Researcher: The target is a HIT domain-containing protein from Blastocystis sp. subtype 1: MMHPGCAVRAMATGESTLFEKIANKSIPSKLLFEDDVCCAFYDVHPCAPVHFLVVPKKCENLTQLRYMRDDQEALVGHLMHVASKLAIREGLGDGYRIVVNDGKDALQSVFHLHIHVIGGKKCGWPPI

The starting binder is a nanobody: QVQLQESGGGLVQPGGSLTLSCAASGYTSNTGLDGWFRQAPGKENEGVAAIMIRRGITTYADSVKGRFTISRDNAKDTVYLRMNSLKPEDTAIYYCASLTRSSSGDGYKMYWGQGTQVTVSS

Co-folded model of the target and the binder:
Amino acid sequence: MMHPGCAVRAMATGESTLFEKIANKSIPSKLLFEDDVCCAFYDVHPCAPVHFLVVPKKCENLTQLRYMRDDQEALVGHLMHVASKLAIREGLGDGYRIVVNDGKDALQSVFHLHIHVIGGKKCGWPPI
Amino acid sequence: QVQLQESGGGLVQPGGSLTLSCAASGYTSNTGLDGWFRQAPGKENEGVAAIMIRRGITTYADSVKGRFTISRDNAKDTVYLRMNSLKPEDTAIYYCASLTRSSSGDGYKMYWGQGTQVTVSS
Repeated sequence: MMHPGCAVRAMATGESTLFEKIANKSIPSKLLFEDDVCCAFYDVHPCAPVHFLVVPKKCENLTQLRYMRDDQEALVGHLMHVASKLAIREGLGDGYRIVVNDGKDALQSVFHLHIHVIGGKKCGWPPI
Repeated sequence: QVQLQESGGGLVQPGGSLTLSCAASGYTSNTGLDGWFRQAPGKENEGVAAIMIRRGITTYADSVKGRFTISRDNAKDTVYLRMNSLKPEDTAIYYCASLTRSSSGDGYKMYWGQGTQVTVSS
């Protein structure tokens, strides 16, 4: 049997996003990196030998990249810098791809900014 | 879709042991994250332990580290929680959960079992 309240709670109630729950350890997950403002963790359904996410700990207005304010340039720059450093640490010195999905046509389905870092194999081109 | 069925709950004395099982059906995958959550009376839902299927990485809440062990039998699509040195504060309804890729995009879908009661009482 499914637990009805658990099945719908993340979508309906304005609760913390799934990625906020990973960041605050409400969902137990191994964090690759954590500082005061962001964290990184392996994607649970990877599309490549190395696939991890870098996210701000708090979502706030950053439900999509398009809602970034001017005063958040330093934060988003920091996320990209963390992504690049972790990519090297994860053995992606021969190359990796960074993906940020914004909106329905990009198949974004968690409205909390997340940066995919993908590598460990030769990537395809075109990218879709 | 995925269906999850817990078993193994019950009444146990402090210091005792219990093993919970969660059998998955309806969909099998070699990726995802399986875990155990618990809810005690008057408290919020708490993540207890998780295992990342592909990487085998296990993670535990600080309150159970060293006492609980999560494991998975990938051939049976069954996840286990071995609970040793049980304390009254471990009393809760225990739910298994499975976190998989969302069918609608790049996020995750979370599936829940029905829960099994664990009571630790002297």

How does it sit, numbering each chain sequentially?

Modeller: The complexes are modelled, so every structure and binding outcome is a prediction, not a measurement. In CDR3, D106 hydrogen-bonds to target N101, H114 and H116, R101 forms a salt bridge with target D43, and Y108 lies against target L18, F19, D43 and V44. CDR1 meets target V44 to P46, while CDR2 covers target P28 to K30 and Y42.

Researcher: What does the first round, M52D+R101S+D106T+Y108V, do?

Modeller: It scores far below the start, which remains the current lead. No reliable pose emerges. The changes remove the salt-bridging arginine, the hydrogen-bonding carboxylate and side chains covering target V44, so the blame cannot be assigned to any one.

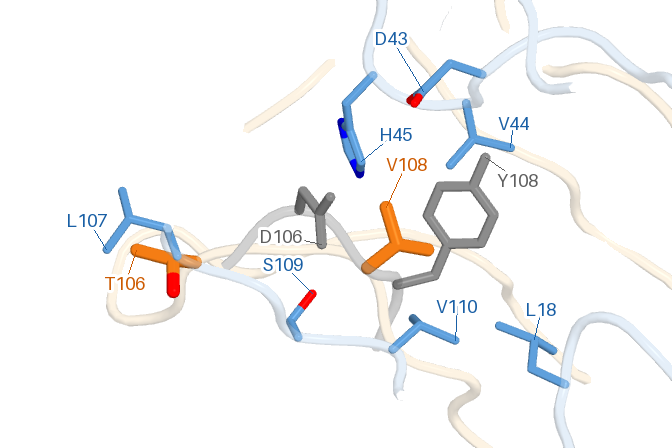
Y108V and D106T near target L18, D43 and S109, with old side chains gray, new ones orange and target residues blue. Only one of the repeated predictions is pictured each time, with dashes for its possible hydrogen bonds; a bond that most other predictions lack is treated as absent in the text.

Researcher: And L33Y+M52Q+T58I?

Modeller: Predicted affinity increases, making this the current lead. Y33 keeps leucine's contact with target V44, reaches target I27 and P28, and hydrogen-bonds to the P28 backbone. Binder Q52 gives up target Y42, I58 makes no lasting contact, and T31 and G32 lose their hydrogen bonds to the target. Tyrosine's reach and hydroxyl plausibly outweigh those losses, though it isn't isolated here.

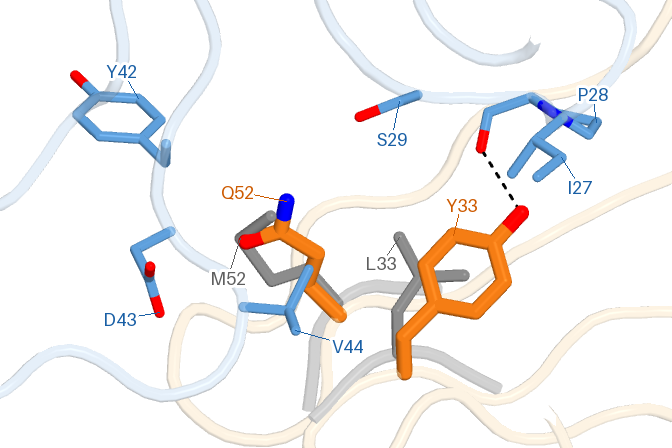
L33Y and M52Q beside target I27, P28, Y42 and V44.

Researcher: What about R55G?

Modeller: It underperforms heavily in silico. The arginine lies against target Y42 and hydrogen-bonds to the backbone of target P49. Glycine does neither, and binder Q52 also slips off target V44, suggesting that the arginine anchors CDR2.

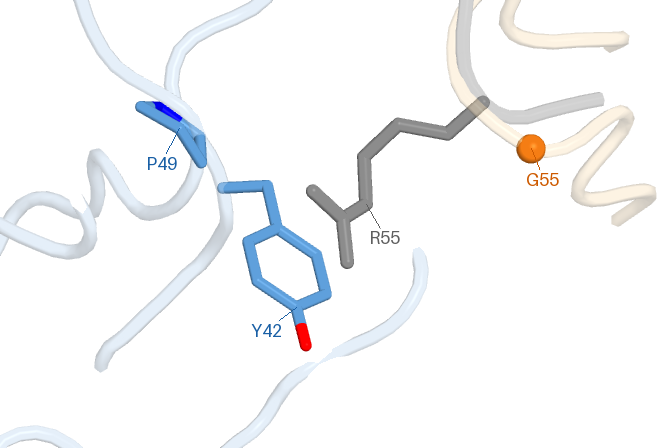
R55G with target Y42 and P49.

Researcher: How does S29T+I57Q+S104G+D106E fare?

Modeller: The calculation strongly disfavors it and gives no dependable pose. Glutamate may be too long for the aspartate's place among target N101, H114 and H116, and glutamine may poorly replace isoleucine against target K30 and Y42.

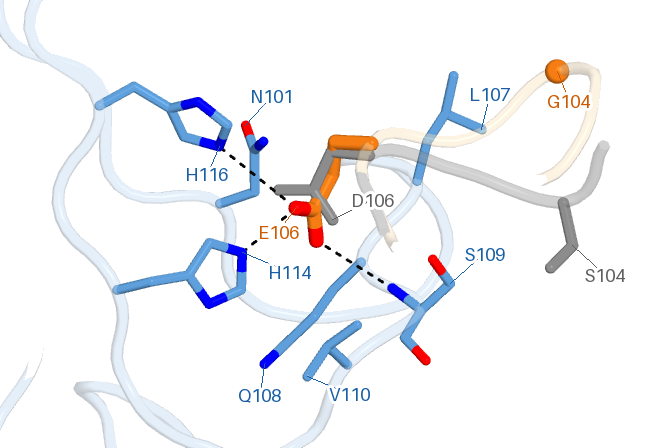
D106E and S104G near target N101, S109, H114 and H116.

Researcher: And S104G alone?

Modeller: It scores above the current lead and replaces it. Serine only grazes target L107 and S109, and glycine grazes just L107, while the backbone of binder S29 gains a hydrogen bond to target H45. The local contacts explain little, but glycine may let CDR3 bend more comfortably.

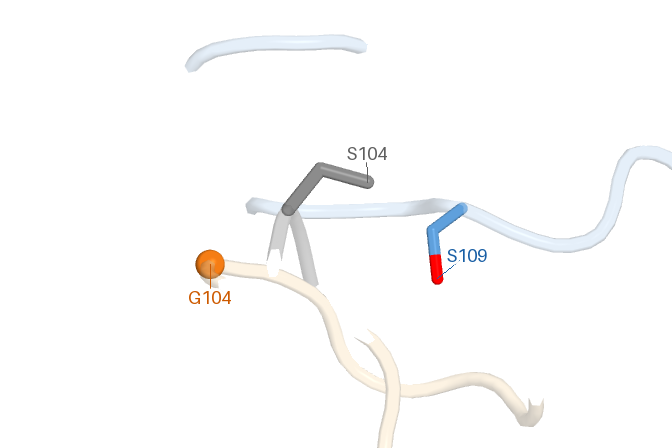
S104G beside target S109.

Researcher: What comes of G32D+R54G+T59V?

Modeller: This is expected to be a much weaker binder, and its placement is uncertain. Aspartate may crowd target V44, and glycine removes the side chain resting on target P46. Valine keeps threonine's shape beside target P28 but lacks its hydroxyl. Any of these could contribute.

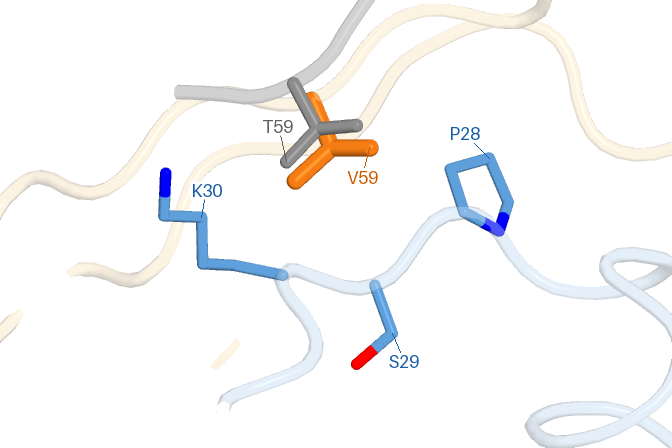
T59V with target P28, S29 and K30.

Researcher: What does M110W do?

Modeller: Predicted affinity decreases. Tryptophan adds target L18 to methionine's contact with target I27, but binder L99 loses that same leucine, binder Y33 loses the isoleucine, and D106 drops a backbone hydrogen bond to target S109. In this setting, the large ring may displace its neighbours.

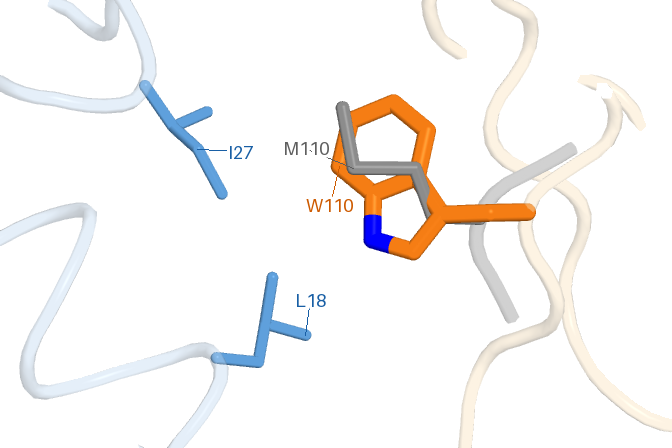
M110W beside target L18 and I27.

Researcher: And D34L+S102R+G105F+M110W?

Modeller: The combination outperforms the current lead in silico and is carried forward. W110 now spans target M11, L18 and I27, and binder W112 meets target V8. F105 covers target L107 and S109, which glycine only brushed. R102 rests against target S109 in place of serine's hydrogen bond, and L34 makes no lasting contact. Broader nonpolar contact may explain the gain, though tryptophan apparently needs at least one of its companions.

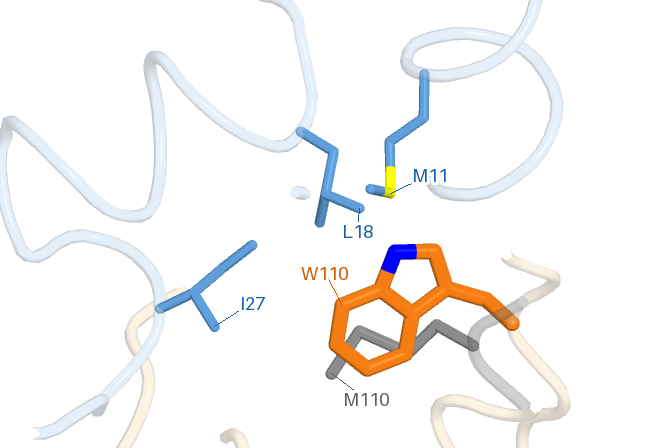
M110W with target M11, L18 and I27.

Researcher: How about R54I?

Modeller: It scores level with the current lead, which stays. Either side chain rests on target P46, so the charge seems dispensable there. Binder W112 loses target V8 without evident cost.

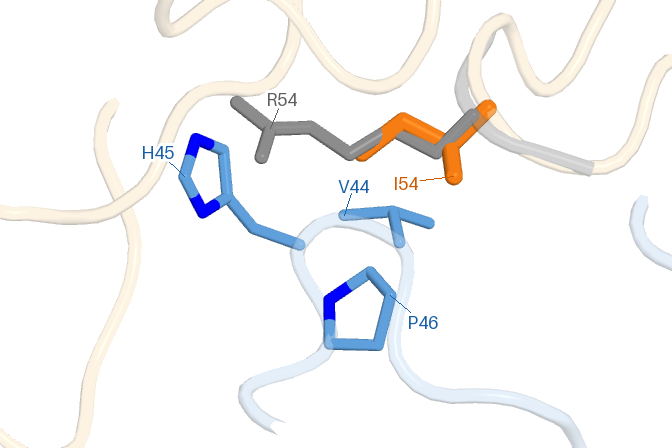
R54I near target V44, H45 and P46.

Researcher: What happens with S29L+T31Y+R101S+D106Y?

Modeller: Predicted affinity decreases sharply, with no trustworthy pose. Serine cannot form the salt bridge to target D43, and tyrosine is probably too bulky for the polar site at target H114 and H116. The CDR1 changes add bulk where there was little contact, with unknown effect.

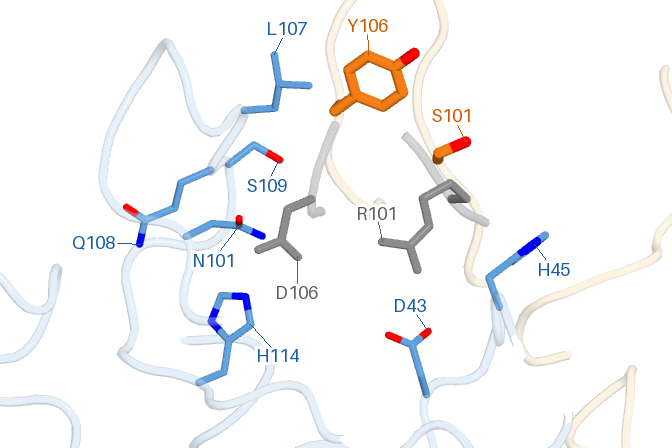
D106Y and R101S laid onto the earlier design's pose, near target D43, H45, N101 and H114.

Researcher: And Y33L+G56D+G104S+W110F?

Modeller: The calculation disfavors it. L33 loses target I27 and the hydrogen bond to target P28, while the smaller F110 no longer reaches target M11. Binder Y108 leaves target F19, and G104S undoes an earlier gain. New hydrogen bonds to target H45 apparently don't compensate.

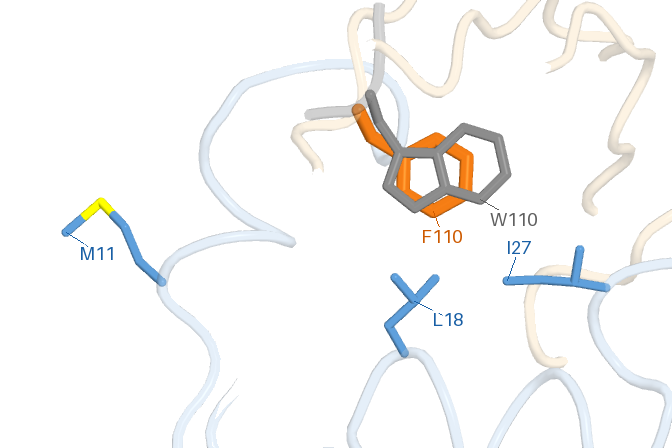
W110F with target M11, L18 and I27.

Researcher: What about G56D by itself?

Modeller: Predicted affinity is essentially unchanged, so the change isn't kept. Neither residue holds a contact with the target, although binder Q52 gains a hydrogen bond to the backbone of target D43. The previous round's decline probably comes from its other changes.

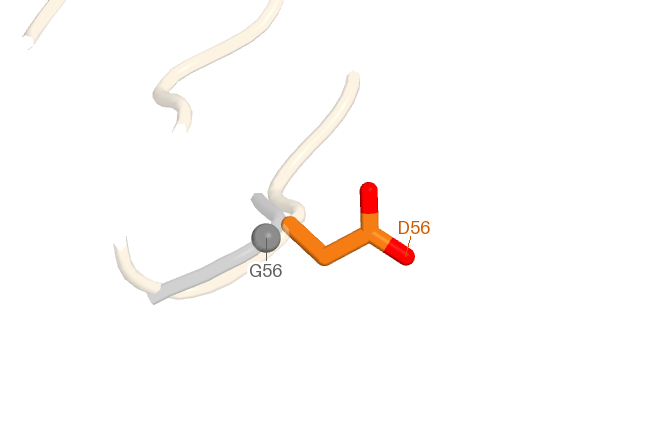
G56D, with no target residue close enough to draw.

Researcher: How does R54Q+R101S+D106T do?

Modeller: It scores far below the current lead, and no pose is convincing. Since binder position 54 tolerates isoleucine, suspicion falls on losing the charged groups that face target D43 and target H114 and H116. This round cannot separate their effects.

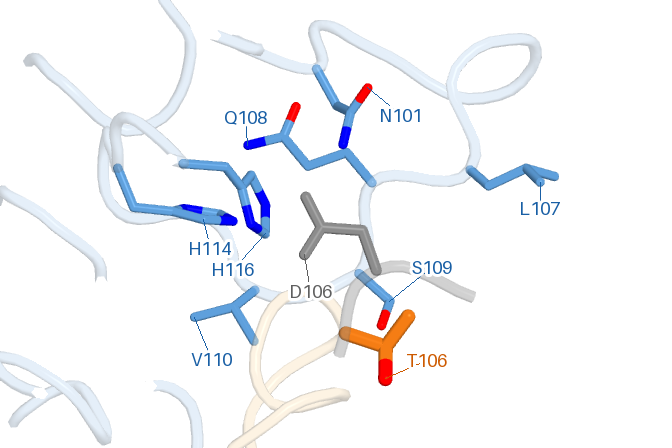
D106T laid onto the earlier design's pose, near target N101, H114 and H116.

Researcher: And G32Y+Y33I+R55F+R102I?

Modeller: A much weaker binder is expected, without a settled pose. I33 and F55 lack the groups that hydrogen-bond to the target backbone at P28 and P49. Tyrosine may also not fit where glycine skims target V44 and H45.

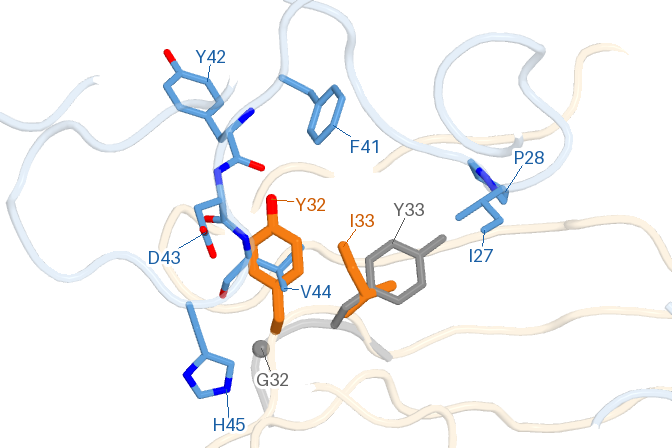
G32Y and Y33I laid onto the earlier design's pose, near target I27, P28, V44 and H45.

Researcher: What does G32D+A50K+R102Q+W110Y give?

Modeller: It underperforms by a wide margin in silico, and the nanobody sits differently. Y110 meets target D36 instead of the nonpolar patch, while K50 pairs with target D71 but lies near the like charge of target R69. Placing charges beside target V44 and P28 may make the original pose unfavorable.

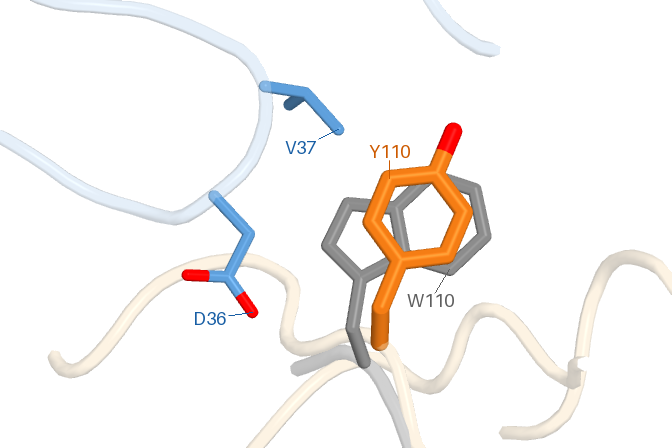
W110Y near target D36 and V37, with the old binder laid onto the new pose.

Researcher: And Y33F+R55L+T59I+F105V?

Modeller: It is strongly disfavored by the calculation. F33 still touches target I27 and L55 still touches target Y42, but their predecessors' hydrogen bonds are gone. V105 loses target L107, while I59 keeps threonine's contacts. Nonpolar contact alone seems a poor substitute for those bonds, though the changes aren't separated.

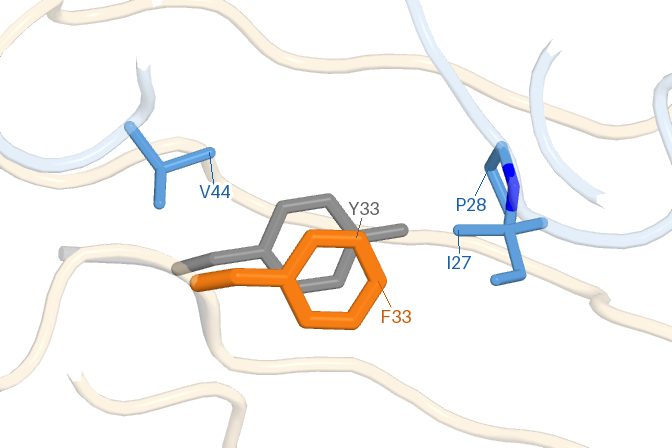
Y33F beside target I27, P28 and V44.

Researcher: Which design comes out best overall?

Modeller: The one carrying L33Y+D34L+M52Q+T58I+S102R+S104G+G105F+M110W. It scores far above the start, with a confidently predicted interface: QVQLQESGGGLVQPGGSLTLSCAASGYTSNTGYLGWFRQAPGKENEGVAAIQIRRGIITYADSVKGRFTISRDNAKDTVYLRMNSLKPEDTAIYYCASLTRRSGFDGYKWYWGQGTQVTVSS

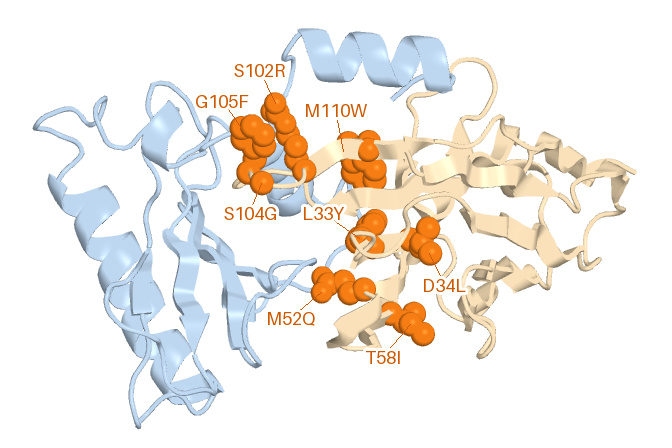
The whole final complex, with the target pale blue, the binder pale orange and side chains that differ from the start as orange spheres.

Researcher: What does this target want from a binder?

Modeller: The predictions favor polar anchors surrounded by aromatic contacts. In CDR3, that means a short carboxylate at 106 for target N101, H114 and H116, arginine at 101 for target D43, and tyrosine at 108 against target L18, F19 and V44, although these only change in groups. Arginine at binder 55 and tyrosine at 33 each combine surface contact with a hydrogen bond to the target backbone.

They also favor glycine at binder 104, and tryptophan at 110 over target M11, L18 and I27 when binder L34, R102 and F105 accompany it. Binder 54 tolerates isoleucine and 56 tolerates aspartate. The predictions argue against resizing or neutralizing the charged anchors, making binder 33 and 55 purely nonpolar and, more tentatively, putting charge or bulk at binder 32.